The target was a PH domain-containing protein from Leptospira, and the sequence studied may cover only one domain of it: MLTSENVKTQIWTLTKSYSNVNIKLLYTYFPAFNHLHELLLENEVVKGNCFGNIEDPNQKFRNGKWLIECMNQRLLFLQKASLLFDLQHFDVKFKDLKSIETKVGWFFAEMNLQTISSIIRIFHIGKKDFKFFIIALNALISIL
The binder was a minibinder of 68 residues, which began as: HMKKEEEKTKTEFINGYRVVTTTDFVDGVEVLKITEIFRKDNKLIYESIKKDGKETTTQWEPFDLTQN

The two are predicted to dock like this:
Amino acid sequence: MLTSENVKTQIWTLTKSYSNVNIKLLYTYFPAFNHLHELLLENEVVKGNCFGNIEDPNQKFRNGKWLIECMNQRLLFLQKASLLFDLQHFDVKFKDLKSIETKVGWFFAEMNLQTISSIIRIFHIGKKDFKFFIIALNALISIL
Amino acid sequence: HMKKEEEKTKTEFINGYRVVTTTDFVDGVEVLKITEIFRKDNKLIYESIKKDGKETTTQWEPFDLTQN
């Protein structure tokens, strides 16, 4: 059974080796984490975690940082800016991906996801988190 | 050996294959390009490495990216 504490333990395990921010502060700064356990399937495990902005010229996606969770068979995107904003979330299943393009520059990373019906560009991704996130993503898509 | 400033990676799923292209840049100039093709069972079947204007290609088995 997936509980809030089980998911918190998974996030802590993922982040403790490369982040100086303790798990309590992470949950305080990103309130969408408190909803993550509600969105996971019973057999899902968080394999990677990063943060980024979604490019949205049509104002379809909320501004600001999104949580991006690499799960067993999908990417899960979550955003909750404050107590005044509803949780916004969506997923991208690996089976629906046509291509993935990543760019790691001096300061930030970017990730472009192409599906049959859409292109999702994520930018201003922190490089430390992304390093581990992309290793997990690549491992999972290699066994599709 | 110069320190890379930017790395681009593109993964495409074409005709049941996974095609991965990695390109490294220094001062906006491509210094390394690797193209890899994997079967559905994740076996590497093609590799191309382009470095310093020279390209070395290895193909372990035939494939066709244009079918279907």

The site lay along an exposed strand of the target, from Lys98 to Val104. On one side of it was a helix carrying Ile134, Asn138, Ile141 and Ser142, and beyond the strand's far end came a loop with Gly105, Trp106 and Phe108. Glu55, Glu110 and Arg121, on other strands, completed the surroundings. The surface was therefore mixed: greasy around Ile100 and Ile141, charged at Lys98, Glu101 and Lys103, and aromatic at Trp106.

The starting binder laid its first strand, residues 6 to 13, alongside this edge. Glu7, Thr9, Thr11 and Phe13 formed backbone hydrogen bonds with the target's Val104, Thr102, Ile100 and Lys98. Between them, Glu6 formed a salt bridge with Lys103, Lys8 also lay against Lys103, Lys10 rested on Glu101 and Glu12 on Ser99. Phe13 reached Leu97 and Ile141, while Arg18, on the second strand, and Asn42, in a loop, touched Ser142. Every structure and every change in binding described here was computed, and none was measured in an experiment.

The first candidate carried two swaps in the middle of the binder's first strand, K10L and T11Y. Lys10 had lain against the target's Glu101, and Thr11 had contributed a backbone hydrogen bond to Ile100. Together the swaps were predicted to strengthen binding, and the candidate became the new baseline. Leu10 still covered Glu101. Tyr11 kept the backbone bond and added side-chain contact with Ile100 and Ile141, although Glu6 lost its salt bridge with Lys103. The likely gain was the larger aromatic surface set against two isoleucines, but the share owed to each swap could not be separated.

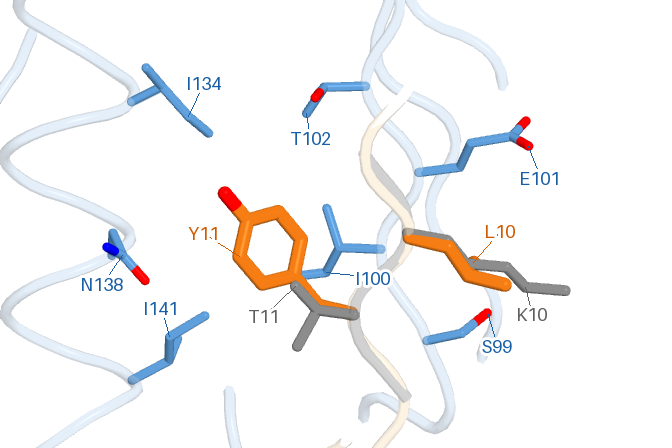
Close-up of K10L and T11Y, with the old side chains in gray, the new ones in orange and target residues, including Ile100, Glu101 and Ile141, in blue. In every panel, a dashed line is a polar contact in that particular model; some don't hold up in repeat predictions, and the text doesn't count them.

The second candidate combined E5Y, in the loop before the strand, with T9V, within it. In the baseline, Glu5 sat against the target's Trp106, and Thr9 held a backbone hydrogen bond with Thr102. The pair outperformed the baseline in silico and replaced it. Val9 preserved the bond to Thr102, whereas Tyr5 made only marginal contact with Val104, Gly105 and Trp106. Met2 and Lys4 now leaned on Trp106 as well. Exchanging a charged and a polar side chain for less polar ones may have helped, though the contacts did not show which swap mattered.

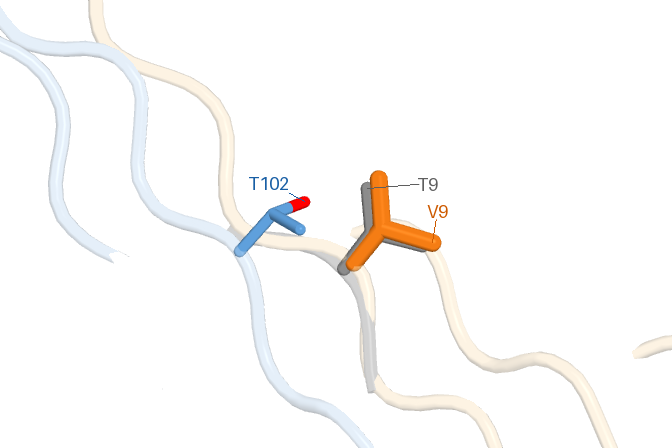
Close-up of T9V beside Thr102 of the target.

Next came a single swap, E6N, at the start of the binder's strand. Glu6 had by then lost its partner Lys103 and rested against the target's Gly105. The calculation favored the asparagine, which was carried forward in a new baseline. Asn6 gained a backbone hydrogen bond with Val104. Nearby, His1 now formed a hydrogen bond with Glu55, Met2 moved from Trp106 to Glu110, and Tyr5 settled on Lys103. A plausible reading is that a shorter, uncharged side chain let the strand's end sit closer to the target.

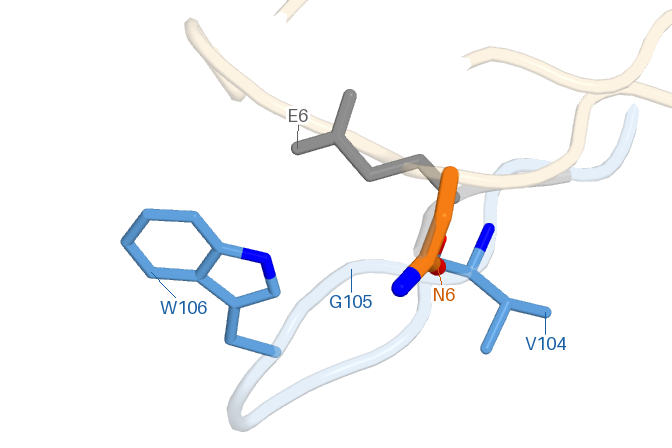
Close-up of E6N, with Val104, Gly105 and Trp106 of the target.

Two lysines were then changed together, K4Y in the loop and K8Y in the strand. Lys4 had covered the target's Trp106, while Lys8 had lain against both Glu101 and Lys103. This candidate underperformed the baseline in silico, so the baseline stayed. Tyr4 remained on Trp106, but Tyr8 touched Lys103 alone. The contacts of His1 with Glu55, by hydrogen bond, and of Tyr5 with Lys103 also disappeared. Tyrosine cannot supply the positive charge that lysine offered to Glu101, which may explain part of the loss.

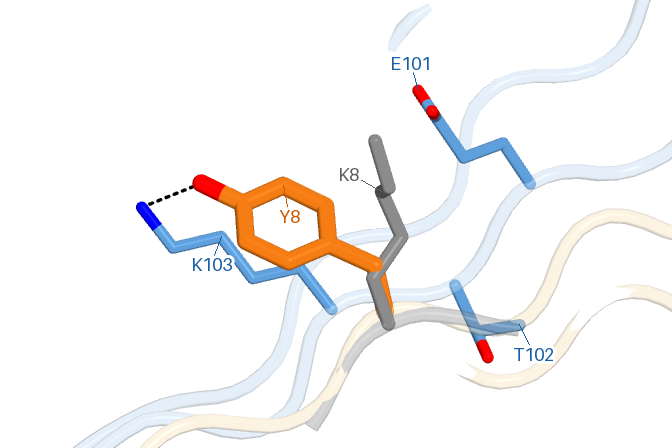
Close-up of K8Y, with Glu101, Thr102 and Lys103 of the target.

F13M tested the far end of the binder's strand. Phe13 had touched Leu97, Lys98, Ile100 and Ile141 of the target, and its backbone had bonded to Lys98. The swap was predicted to weaken binding and was set aside. Met13 kept the backbone bond but none of the side-chain packing, while Tyr11 picked up contacts with Ile134 and Asn138 on the helix. The new contacts evidently did not compensate, probably because methionine lacks the broad aromatic ring that had covered this greasy patch.

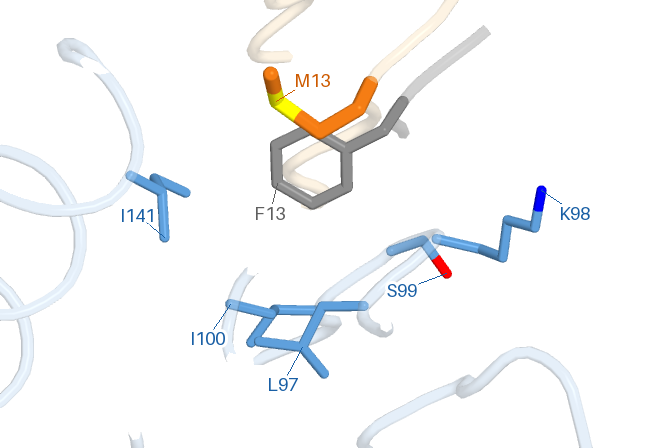
Close-up of F13M, with Leu97, Lys98, Ser99, Ile100 and Ile141 of the target.

Another candidate paired M2A, in the binder's first loop, with N42H, in a more distant one. Met2 had rested on the target's Lys103, Val104 and Glu110, and Asn42 on Ser142. The calculation disfavored the pair, and the baseline was unchanged. Ala2 kept no steady contact, and His1 lost its hydrogen bond to Glu55. His42, by contrast, gained contact with Ile143 and a side-chain hydrogen bond to the backbone of Ser142. Alanine was probably too small to replace methionine's reach, though the two effects were not isolated.

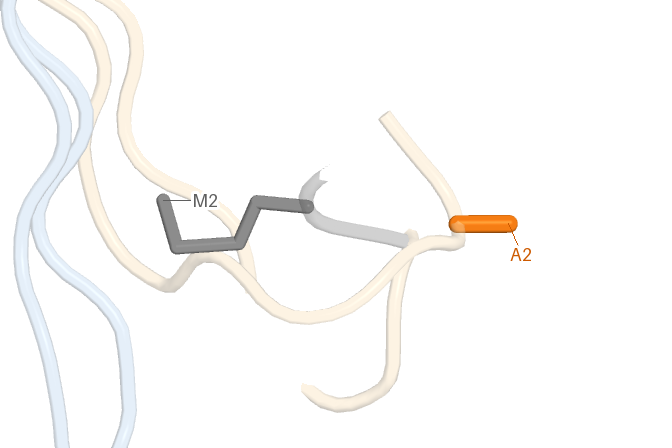
Close-up of M2A, with the old binder laid onto the new pose and no target residue close enough to be drawn.

L10D and F13W were tried together in the strand. Leu10 had covered the target's Glu101, and Phe13 had occupied the patch formed by Leu97, Lys98, Ile100 and Ile141. Binding was predicted to weaken greatly, and the baseline held. The modelled complex was too uncertain for any new contacts to be trusted. One likely contributor was charge, since Asp10 would have placed a second acid near Glu101, but the part played by Trp13 remained unknown.

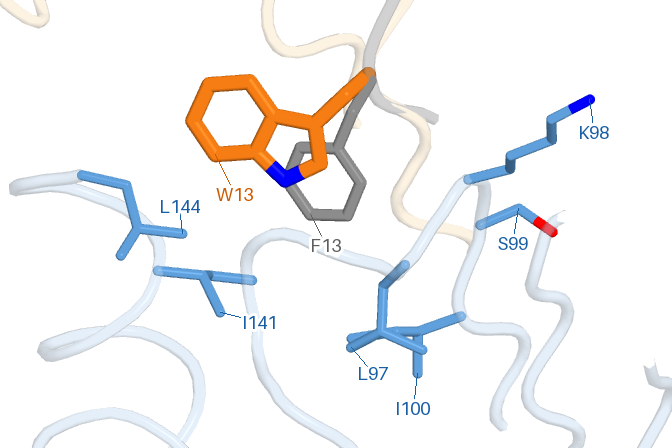
Close-up of F13W, with the variant laid onto the earlier design's pose beside target residues including Leu97, Ile100, Ile141 and Leu144.

M2I revisited the binder's first loop with a single swap. Met2 still touched the target's Lys103, Val104 and Glu110 in the baseline. The calculation found essentially no difference, and methionine was retained. Ile2 lay against Gly105, Ala109 and Glu110, and its backbone formed a hydrogen bond to Glu110. One set of contacts had been exchanged for another, as might be expected between two apolar side chains of similar size.

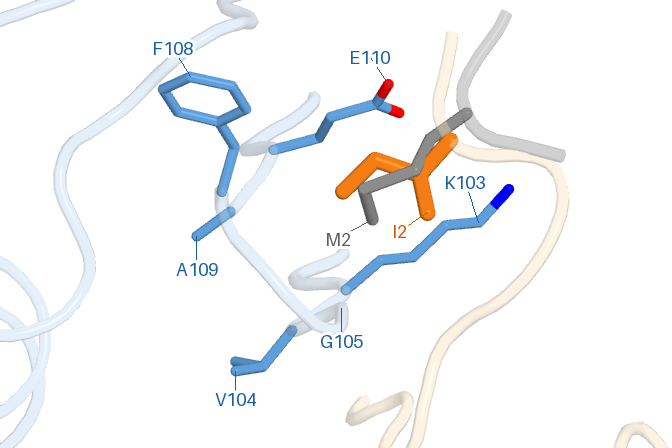
Close-up of M2I, with target residues including Lys103, Val104, Gly105 and Glu110.

M2W was next combined with N6Q. Met2 had its contacts with Lys103, Val104 and Glu110 of the target, and Asn6 its backbone hydrogen bond with Val104. The combination fell short of the baseline in silico and was not kept. Trp2 only grazed Trp106, and Gln6 lay on Gly105 without the backbone bond. Contacts made by His1, Tyr5 and Lys8 were lost too. Glutamine is uncharged like asparagine but longer, and that extra length may have disturbed the pairing.

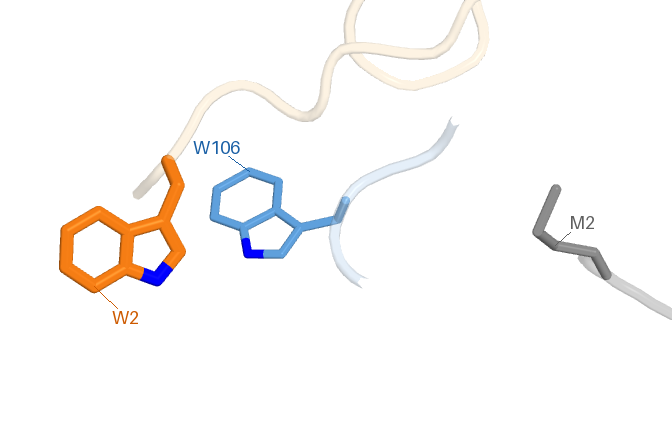
Close-up of M2W, with the old binder laid onto the new pose near Trp106 of the target.

The same M2W swap was also joined to R18L, on the binder's second strand. Met2 was as before, and Arg18 had packed along the target's Ile141 and Ser142. This pairing, too, was predicted to weaken binding, leaving the baseline in place. Trp2 found no steady contact, Leu18 made only fleeting contact with Ile141 and Ser142, and the hydrogen bond from His1 to Glu55 was gone. Leucine is shorter than arginine, so reduced reach may have contributed at position 18.

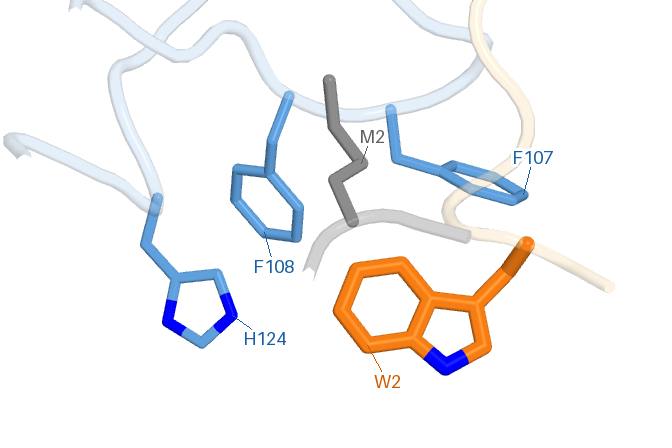
Close-up of M2W in the candidate that also carried R18L, with the old binder laid onto the new pose near Phe107, Phe108 and His124 of the target.

Y5S and F13W altered the two ends of the binding segment at once. Tyr5 had rested on the target's Lys103, while Phe13 had its contacts with Leu97, Lys98, Ile100 and Ile141. The calculation strongly disfavored this candidate, and the baseline survived. Ser5 barely approached Val104, Gly105 and Trp106. Trp13 kept its backbone bond to Lys98 and much of its packing, but lost Leu97. The backbone bond between Asn6 and Val104 also vanished. Serine's small size offers a partial reason, while the cost of the larger tryptophan could not be separated.

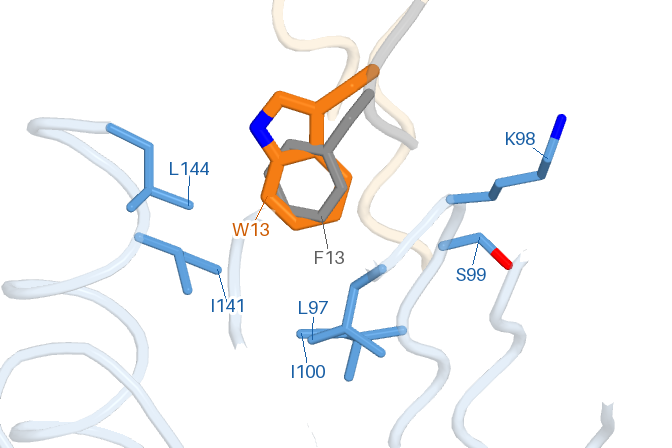
Close-up of F13W in the candidate that also carried Y5S, with target residues including Leu97, Lys98, Ile100 and Ile141.

N6E and Y11T each restored a residue of the starting binder. Asn6 had held its backbone bond with the target's Val104, and Tyr11 had combined a backbone bond to Ile100 with packing on Ile100 and Ile141. The reversal underperformed the baseline in silico and was dropped. Glu6 returned to Gly105 without the backbone bond, and Thr11 kept only its own. Threonine's smaller side chain probably left the isoleucines less covered, though Glu6 may have shared in the loss.

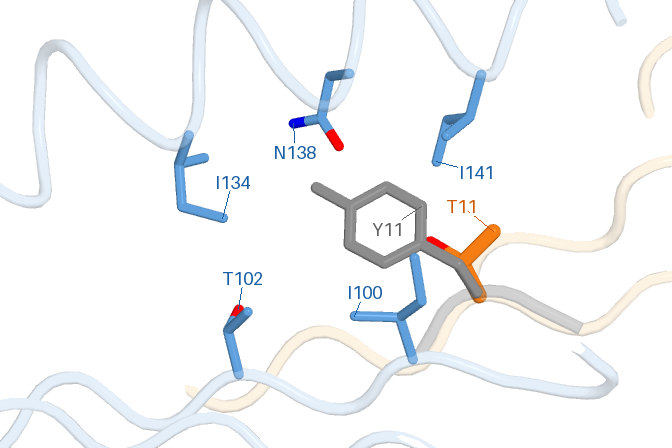
Close-up of Y11T, with target residues including Ile100, Ile134, Asn138 and Ile141.

H1I, at the binder's first residue, was tested with E7Y, in the strand. His1 had lain against the target's Glu55 and Arg121 and formed a hydrogen bond to Glu55; Glu7 had provided a backbone bond to Val104. Binding was predicted to weaken, and neither swap was adopted. Ile1 had no steady contact, whereas Tyr7 kept the backbone bond and added packing on Val104. Isoleucine's side chain cannot form a hydrogen bond, a plausible handicap beside Glu55, but the pair left its weight unresolved.

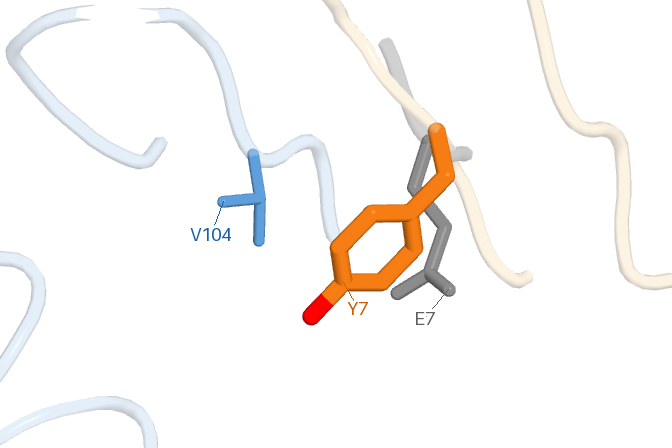
Close-up of E7Y in the candidate that also carried H1I, with Val104 of the target.

E7Y was then examined alone, with Glu7 again bonded through its backbone to the target's Val104. The calculation disfavored it even without H1I, so glutamate stayed. Tyr7 once more kept the bond and packed on Val104, yet His1 lost its hydrogen bond to Glu55, Met2 left Glu110 and Tyr5 left Lys103. The bulky ring may have disturbed the neighboring loop, although the contacts do not prove it.

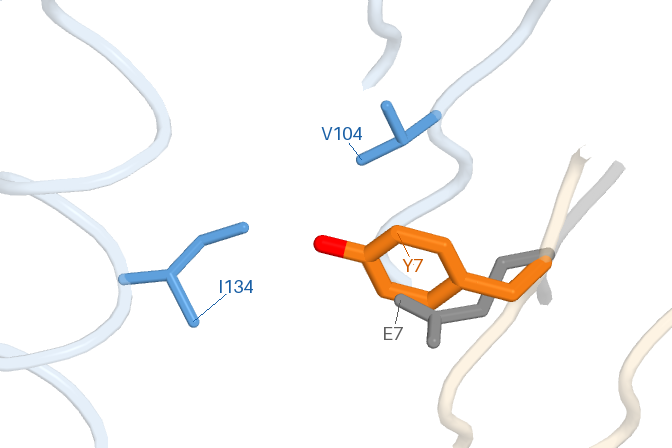
Close-up of E7Y as a single swap, with Val104 and Ile134 of the target.

K4F returned to the loop, where Lys4 had covered the target's Trp106. The outcome was practically level with the baseline, and lysine was kept. Phe4 came only marginally near Gly105 and lost the contact with Trp106. Aromatic character alone evidently did not secure a place on that tryptophan, and the contacts did not reveal what offset the loss.

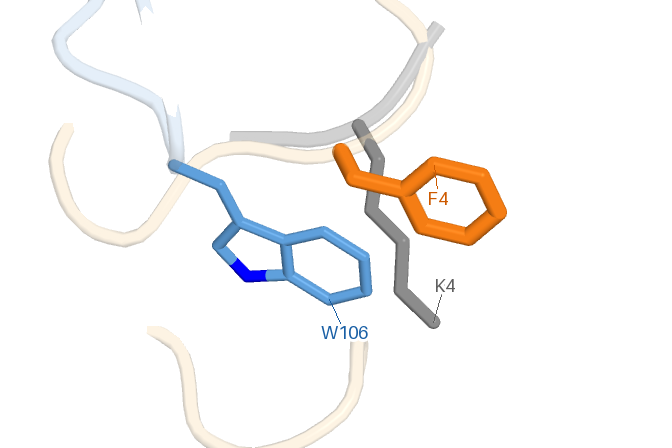
Close-up of K4F, with Trp106 of the target.

E7Q and V9A were introduced together on the binder's strand. Glu7 and Val9 had supplied backbone hydrogen bonds to the target's Val104 and Thr102. The candidate was predicted to bind much more weakly, and the baseline remained. Both backbone bonds persisted, but His1 lost its bond to Glu55, Met2 shifted from Glu110 to Trp106, and Tyr5 left Lys103. Alanine's smaller apolar side chain may have been a poor substitute for valine; the contribution of Gln7 was not isolated.

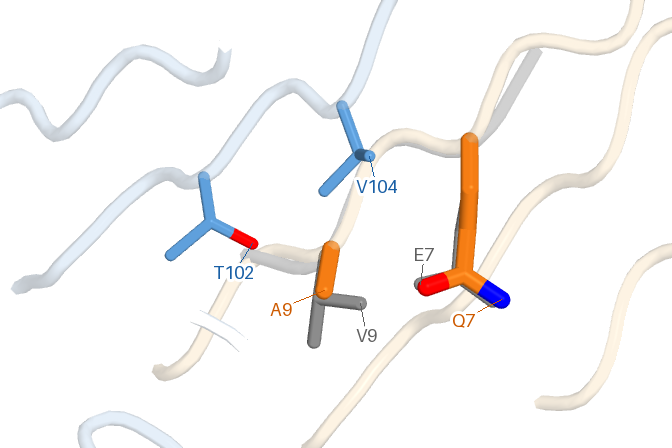
Close-up of E7Q and V9A, with Thr102 and Val104 of the target.

The best design overall was thus the baseline set by E6N, which also carried K10L, T11Y, E5Y and T9V, and it was predicted to bind far more strongly than the starting binder: HMKKYNEKVLYEFINGYRVVTTTDFVDGVEVLKITEIFRKDNKLIYESIKKDGKETTTQWEPFDLTQN

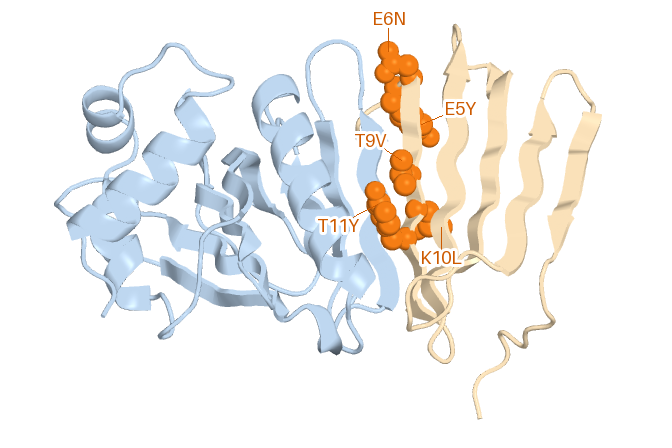
The whole final complex, with the target in pale blue, the binder in pale orange and the side chains that differ from the start shown as orange spheres.

Taken together, the predictions favored a binder strand paired with the target's edge from Lys98 to Val104, with large apolar or aromatic side chains where that edge meets the helix. Position 13 called for phenylalanine: methionine alone was worse, and tryptophan appeared only in pairs that fared much worse. Tyrosine at position 11 suited Ile100 and Ile141, while leucine at 10 and valine at 9 belonged to favored pairs, so their separate value stayed uncertain. An acid at position 10 looked risky beside Glu101.

Near Val104, the predictions favored asparagine at position 6 over glutamate, and glutamate at 7 over tyrosine. Lysine at 8 appeared worth keeping near Glu101, though it was changed only alongside Lys4. The loop was more tolerant: isoleucine matched methionine at position 2, and phenylalanine matched lysine at 4. Alanine or tryptophan at 2 was best avoided, with the caution that each was tested only in combination. The same caution applied to keeping His1 near Glu55, Tyr5 near Lys103, and Arg18 and Asn42 near Ser142. Above all, retaining the backbone bonds was not enough in these predictions; the side chains between and around them also had to fit.